# Substitutions in a nanobody against a Paenibacillus phycobilisome protein

The target is a phycobilisome protein from Paenibacillus: MSGQPDIRMYDAIIREVTDGIYEAYPELLDKYGESGKRKCIEDNEHHCRYLETSLALKDDKVFTDYALWLNNLLQQRGMSADHVIDNFERIAAAAQGRMPEEKQIRVAELLQSAIRSLRGDDQQSP

The starting nanobody, numbered sequentially rather than by an antibody scheme: QVQLQESGGGLVQAGGSLKLSCTASGLTGIPDIAGWFRQIARKKREFVASISSDGSRINYLDSVKGRFIISRDDAKNTLYLQMNSLKPEDTAVYYCAALLQYFSPSSPSLDLYWGQGTQVTVSS

Modelled complex:
């Protein structure tokens, strides 16, 4: 059945990424509470939906445009691209062993492409 | 309500040609990416071709490169797939897809629509 890409394969990845972020930055729980952790899960659902769609259509720009839009939003709220980059690196790491090797390589390549665009956008931001 | 409707499928002999069309209604904008997928019996749906809104990014499944040509006419809300030099292994149900991406200041939106499918049968 068609429709939105099925991202249920990413459920374990999203949990590992979210847990890892809160383990590395425990002050986020003090600052934003449990609702902040739920928001992190929701954000990663968005990341994975765009990632899977970009892979399915074989067009990297779907995901890299999303990543640049997200970075612009976060910069307007006083946040750096470093948090987005860290999150994407965690997705790539969590995907290892959770999908066929060929897909895992493609996922890593797409995430790195997005990271390169975020670093270029940071250098060009006024 | 968004609907995608494929047409142009049918029975053709190997070496022949078909042109598929996919007409959209109810879309809220011009698709950022439009594409064709196919489902060979008892297999998962596989990517065939995609084209960006300005035509600058076109991608094909390796086995159809040089034989299939994707194009779009946004004024008619129509996507095309010209299939030349058809082979029996191209036999499948062909589906069109349209992706609308929209970014607001606070929310992303990602809408991927699928057609009902059209049968293409290539006989030897």
């Amino acid at each position: 059945m068609s429709g939105q890409p099925d991202i249920r394969m990413y459920d374990a990845i999203i949990r590992e990424v979210t847990d890892g972020i809160y383990e590395a930055y425990p002050e986020l729980l003090d600052k934003y509470g449990e609702s902040g952790k739920r928001k992190c899960i929701e954000d990663n659902e968005h990341h994975c939906r765009y990632l899977e769609t970009s892979l399915a259509l074989k067009d990297d720009k779907v995901f890299t445009d999303y990543a640049l839009w997200l970075n612009n939003l976060l910069q307007q709220r006083g946040m750096s691209a470093d948090h987005v980059i860290d999150n994407f690196e965690r997705i790539a790491a969590a995907a290892q062993g959770r999908m066929p090797e060929e897909k895992q390589i493609r996922v890593a390549e797409l995430l790195q492409s997005a990271i390169r665009s975020l670093r270029g956008d940071d250098q060009q931001s006024p | 309500q968004v609907q995608l409707q494929e047409s142009g499928g049918g029975l053709v002999q190997a070496g022949g040609s078909l042109k598929l069309s996919c007409t959209a209604s109810g879309l809220t904008g011009i698709p950022d990416i439009a594409g064709w997928f196919r489902q060979i019996a008892r297999k998962k749906r596989e990517f065939v071709a995609s084209i960006s809104s300005d035509g600058s990014r076109i991608n094909y499944l390796d086995s159809v490169k040089g034989r299939f040509i994707i194009s779009r006419d946004d004024a008619k809300n129509t996507l095309y797939l010209q299939m030349n030099s058809l082979k029996p292994e191209d036999t499948a149900v062909y589906y069109c897809a349209a992706l609308l991406q929209y970014f607001s200041p606070s929310s992303p939106s990602l809408d991927l629509y699928w057609g009902q499918g059209t049968q293409v049968t290539v006989s030897s």

All structures and binding effects here are computed predictions, not experimental measurements.

## Round 1

Which way do the binder substitutions I to R at position 33 and P to V at position 108 shift affinity?

Prediction: Downward; affinity likely drops, so the starting sequence remains the working design. In CDR1, R33 keeps isoleucine's contacts and adds a salt bridge to target D59. In CDR3, V108 loses target Y66, while binder Q101 stops packing against target V62. These losses may outweigh the bridge.

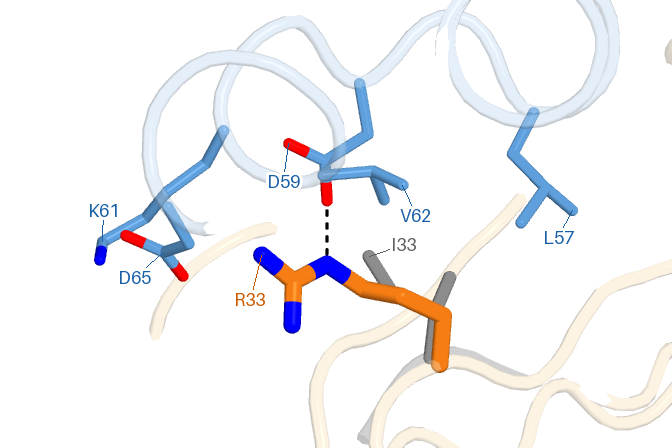
I to R at position 33, old side chain gray and new orange, with target L57, D59 and V62 in blue. The close-ups each come from a single predicted structure, whose polar contacts are dashed; only those that persist from model to model count as bonds in the text.

## Round 2

What's the binding outcome of I to V at position 33 with Q to N at position 101?

Prediction: An improvement, and both enter the working design. V33 still meets target L57 and D59 but leaves V62. In CDR3, N101 also leaves target V62, and its shorter amide hydrogen-bonds to target Y50. That bond may help, though neither substitution is tested alone.

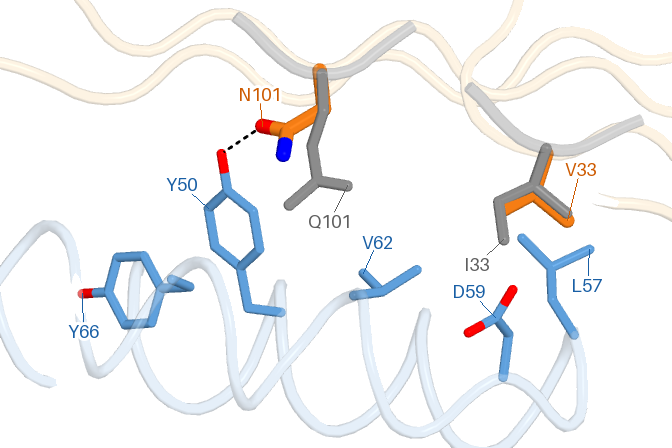
I to V at position 33 and Q to N at position 101, with target Y50, L57, D59 and V62.

## Round 3

How's binding affected by L to Q at position 99 with F to M at position 103?

Prediction: Very negatively; neither is kept. In CDR3, L99 rests against target T53, L57 and V62, and F103 against target Y50, D65, Y66 and W69. The variant cannot be placed reliably, so lost hydrophobic and aromatic packing is only a plausible explanation.

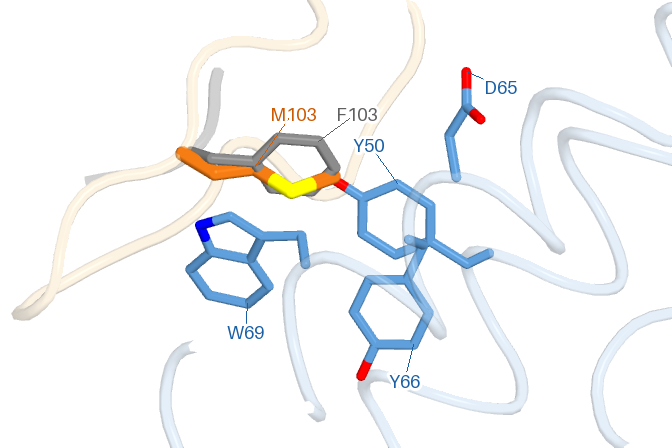
F to M at position 103, with target Y50, D65, Y66 and W69.

## Round 4

Does S to D at position 106 give tighter, looser or the same binding?

Prediction: Tighter, and D106 joins the working design. The CDR3 serine only grazes target W69, L73 and R77. Aspartate's negative charge makes a salt bridge with that arginine, a likely source of the gain. Binder W114 also picks up contact with target M1.

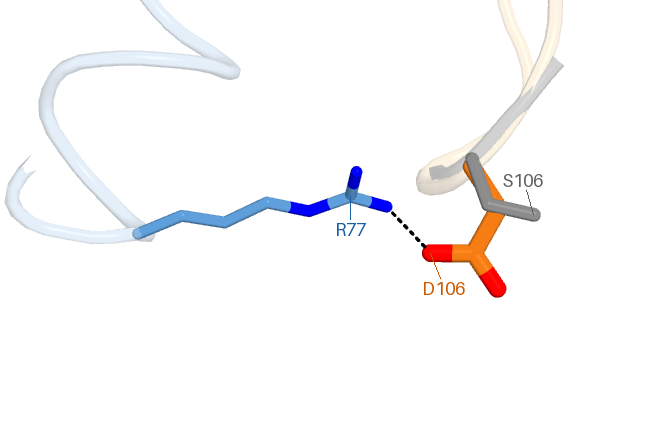
S to D at position 106, with target R77.

## Round 5

With N to F at position 101 and F to W at position 103, does the variant retain less affinity than the working design?

Prediction: Yes, far less; both are discarded. F101 regains target V62 but cannot keep the hydrogen bond to target Y50, while W103 meets the same residues as phenylalanine. The missing bond, or crowding by larger side chains, may be responsible.

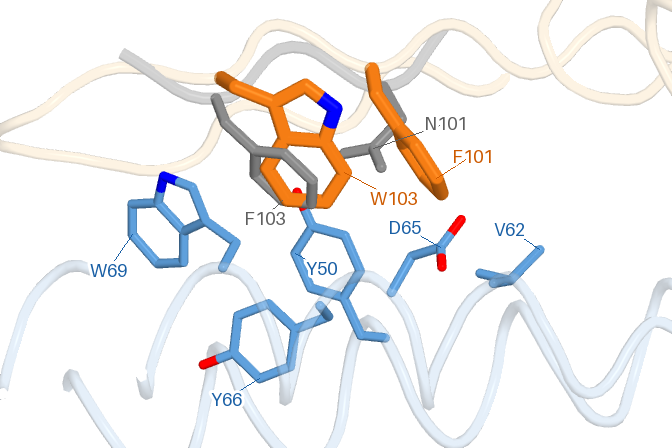
N to F at position 101 and F to W at position 103, with target Y50, V62, Y66 and W69.

## Round 6

Could S to Q at position 107 with P to A at position 108 give a tighter hold?

Prediction: No, a much looser one, so the working design stands. Q107, like serine, only brushes target W69. A108 keeps target Y50 and W69 but loses H46 and Y66. Proline's ring probably fills this aromatic patch and may also stiffen CDR3.

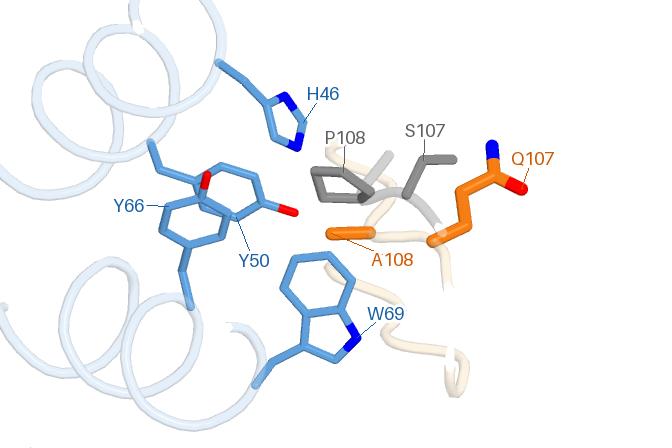
S to Q at position 107 and P to A at position 108, with target H46, Y50, Y66 and W69.

## Round 7

In which direction do P to S at position 105 and D to L at position 111 move affinity?

Prediction: Upward; affinity likely rises, and both carry forward. These CDR3 positions stay peripheral: S105 skims target L73 as proline does, and L111 skims target Q4 as well as G3. Binder D106 loses its salt bridge to target R77. The contacts do not explain the gain.

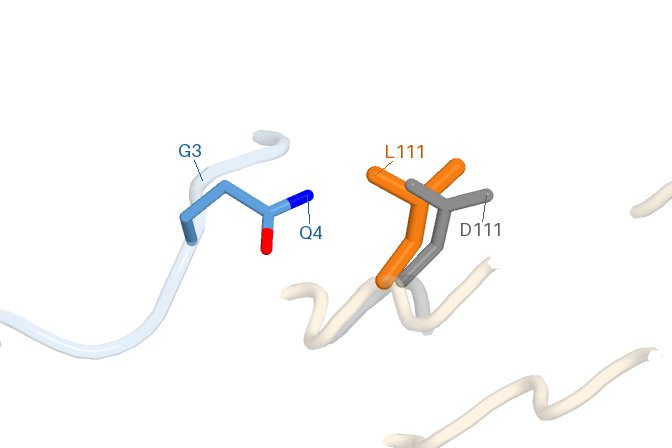
D to L at position 111, with target G3 and Q4.

## Round 8

What's the binding outcome of D to S at position 106 with L to N at position 111?

Prediction: No meaningful shift, so D106 and L111 stay. With its salt bridge already gone, position 106 seems to have little to lose. N111 settles against target G3 while binder Y113 leaves target S2, possibly an even trade.

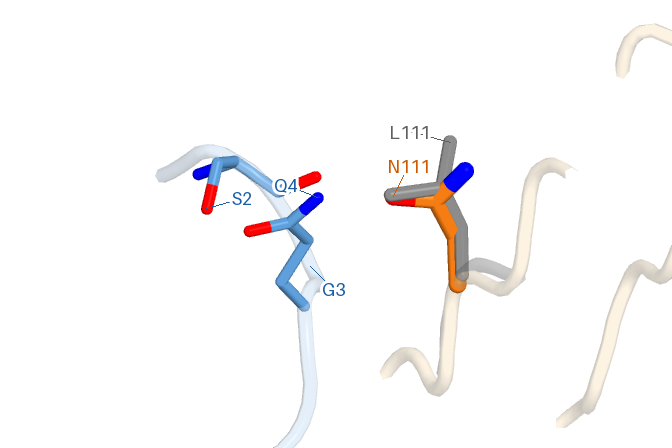
L to N at position 111, with target S2, G3 and Q4.

## Round 9

How's binding affected by S to E at position 107 with L to E at position 110?

Prediction: Negatively, by a wide margin; neither is adopted. E107 gains a hydrogen bond to target H46. Further along CDR3, L110 lies against target R49, Y50 and T53, and E110 loses the threonine. Burying a charge in leucine's place is probably costly, even beside an arginine.

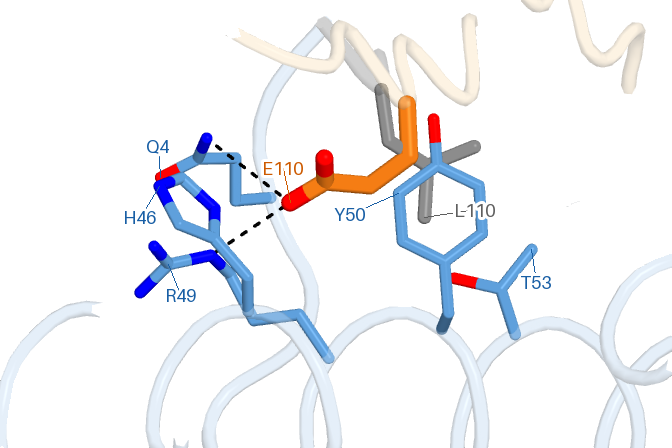
L to E at position 110, with target R49, Y50 and T53.

## Round 10

What's the verdict on S to D at position 107 with L to Y at position 110: tighter, looser or the same?

Prediction: Much looser, and both are dropped. D107 remains peripheral. Y110 reaches target P5 and hydrogen-bonds to target T53 and the R49 backbone. However, binder N101 and P108 no longer pack against target Y50, suggesting that the larger ring unsettles the loop.

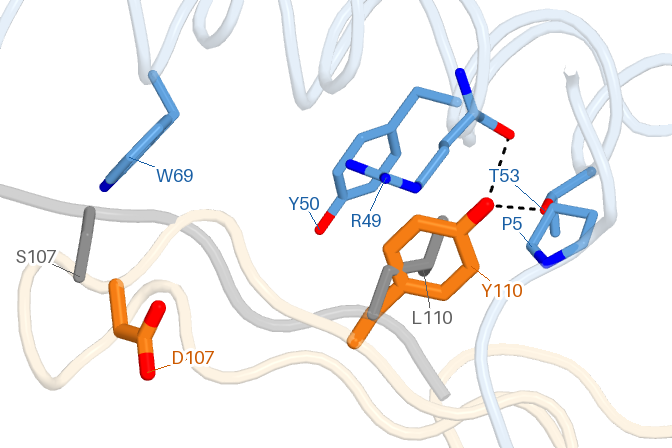
S to D at position 107 and L to Y at position 110, with target R49, Y50, T53 and W69.

## Round 11

Do F to W at position 103 and L to T at position 112 leave less affinity than the working design has?

Prediction: Yes, much less; neither is retained. W103 loses target Y50, and T112 in CDR3 loses leucine's backbone hydrogen bond to target G3. Either loss could matter, and the return of binder D106's salt bridge does not compensate.

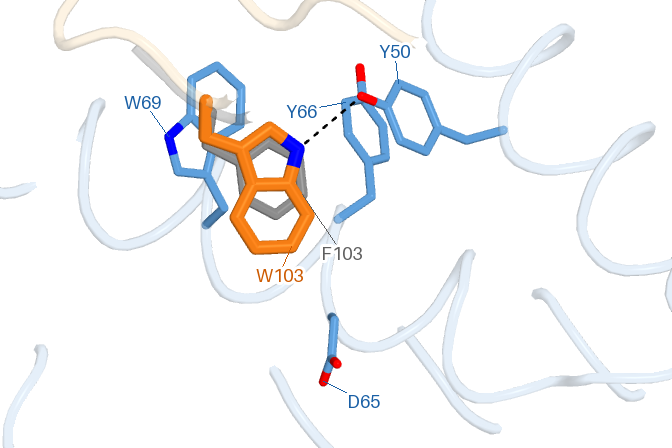
F to W at position 103, with target Y50, D65, Y66 and W69.

## Round 12

Could V to A at position 33 tighten the binder's hold?

Prediction: No, the hold loosens, so V33 stays. Valine sits against target L57 and D59, whereas alanine scarcely reaches the leucine. A lone methyl group appears too small for this spot.

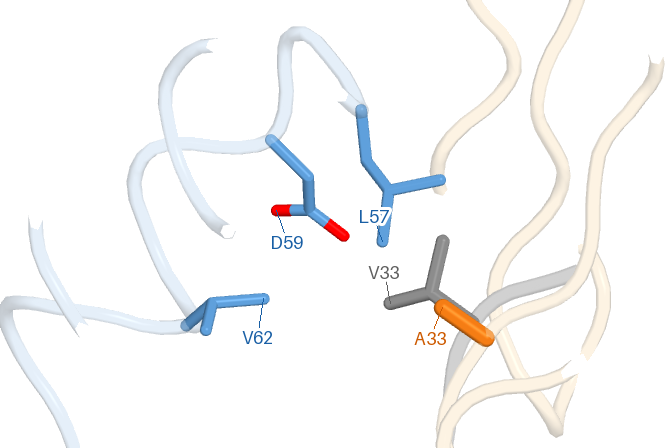
V to A at position 33, with target L57, D59 and V62.

## Round 13

Which way does affinity go with R to K at position 57 and F to R at position 103?

Prediction: Downward; affinity likely drops sharply, and both are set aside. In the working design, R57 in CDR2 forms a salt bridge with target D59. The variant has no dependable modelled placement, but a charge replacing F103 among the target's aromatic rings is a plausible liability.

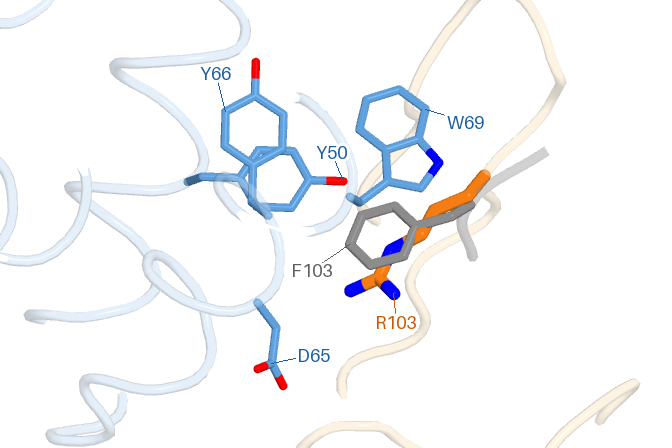
F to R at position 103, with target Y50, D65, Y66 and W69.

## Round 14

What's the binding outcome of L to Y at position 110 alone?

Prediction: A large reduction, so L110 remains. Tyrosine reaches target Q4 and P5 and trades packing against target T53 for a hydrogen bond, while binder F103 loses target D65. Together with rounds 9 and 10, this suggests the site prefers leucine's size and nonpolar surface to added polar bonds.

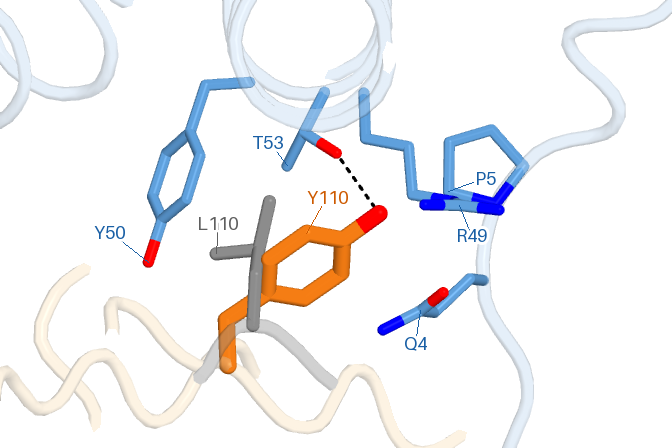
L to Y at position 110, with target Q4, P5, R49, Y50 and T53.

## Round 15

How's binding affected by R to K at position 57 with S to G at position 109?

Prediction: Very negatively; the working design is unchanged. K57 keeps the positive charge but loses the salt bridge to target D59 and contact with target K61. G109, like serine, hardly meets target Y50. The lost bridge or a more flexible CDR3 could account for the drop.

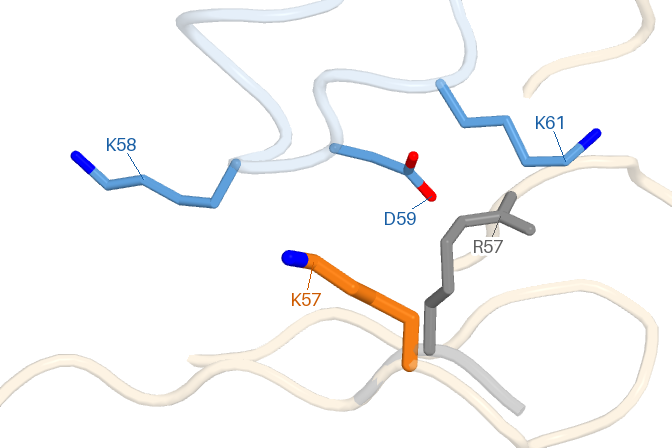
R to K at position 57, with target K58, D59 and K61.

## Round 16

Is binding tighter, looser or the same with N to W at position 59 and Y to I at position 113?

Prediction: Looser, and neither is kept. In CDR2, W59 preserves asparagine's packing and hydrogen bond to the backbone of target K58, and adds target D59. In CDR3, I113 still meets target S2. These contacts leave the decline unexplained.

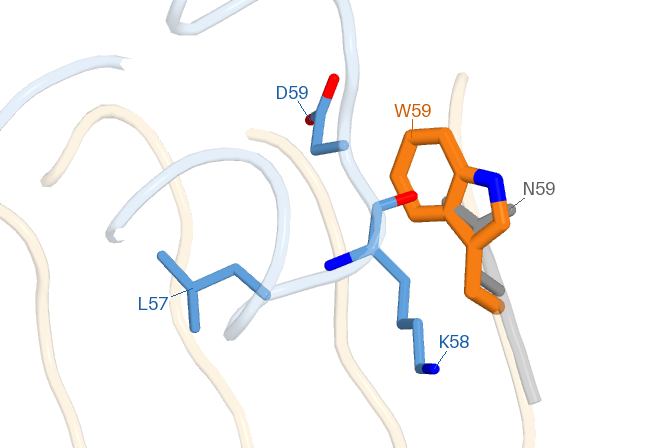
N to W at position 59, with target L57, K58 and D59.

## Which design comes out best?

The working design from round 7 is predicted to bind far better than the start. It carries V33, N101, S105, D106 and L111.

Its sequence: QVQLQESGGGLVQAGGSLKLSCTASGLTGIPDVAGWFRQIARKKREFVASISSDGSRINYLDSVKGRFIISRDDAKNTLYLQMNSLKPEDTAVYYCAALLNYFSSDSPSLLLYWGQGTQVTVSS

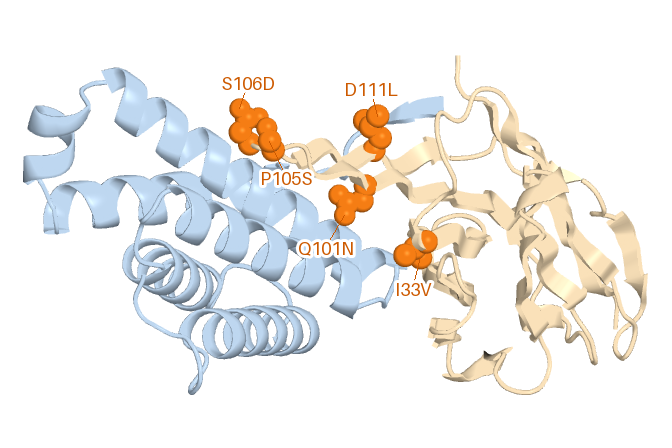
The final complex, target pale blue and binder pale orange, with side chains that differ from the start as orange spheres.

## What does this target want from a binder?

The predictions favor close nonpolar packing around target Y50, Y66 and W69: phenylalanine at binder position 103, proline at 108 and leucine at 110, with a short amide at 101 to hydrogen-bond to target Y50.

Around target L57, they favor the binder's hydrophobic V33 and L99, alongside the unvaried framework residues F37 and F47. Binder R57 pairs with target D59, while binder S50 and N59 hydrogen-bond to the neighboring target backbone. Peripheral binder positions 105, 106 and 111 offer room for change.

The predictions disfavor alanine at binder position 33 and tyrosine at 110. Less certainly, because the evidence comes from paired substitutions, they also disfavor charge at 103 or 110, tryptophan at 103, lysine at 57 and replacing P108. An added hydrogen bond or salt bridge is not expected to help reliably when existing packing is lost.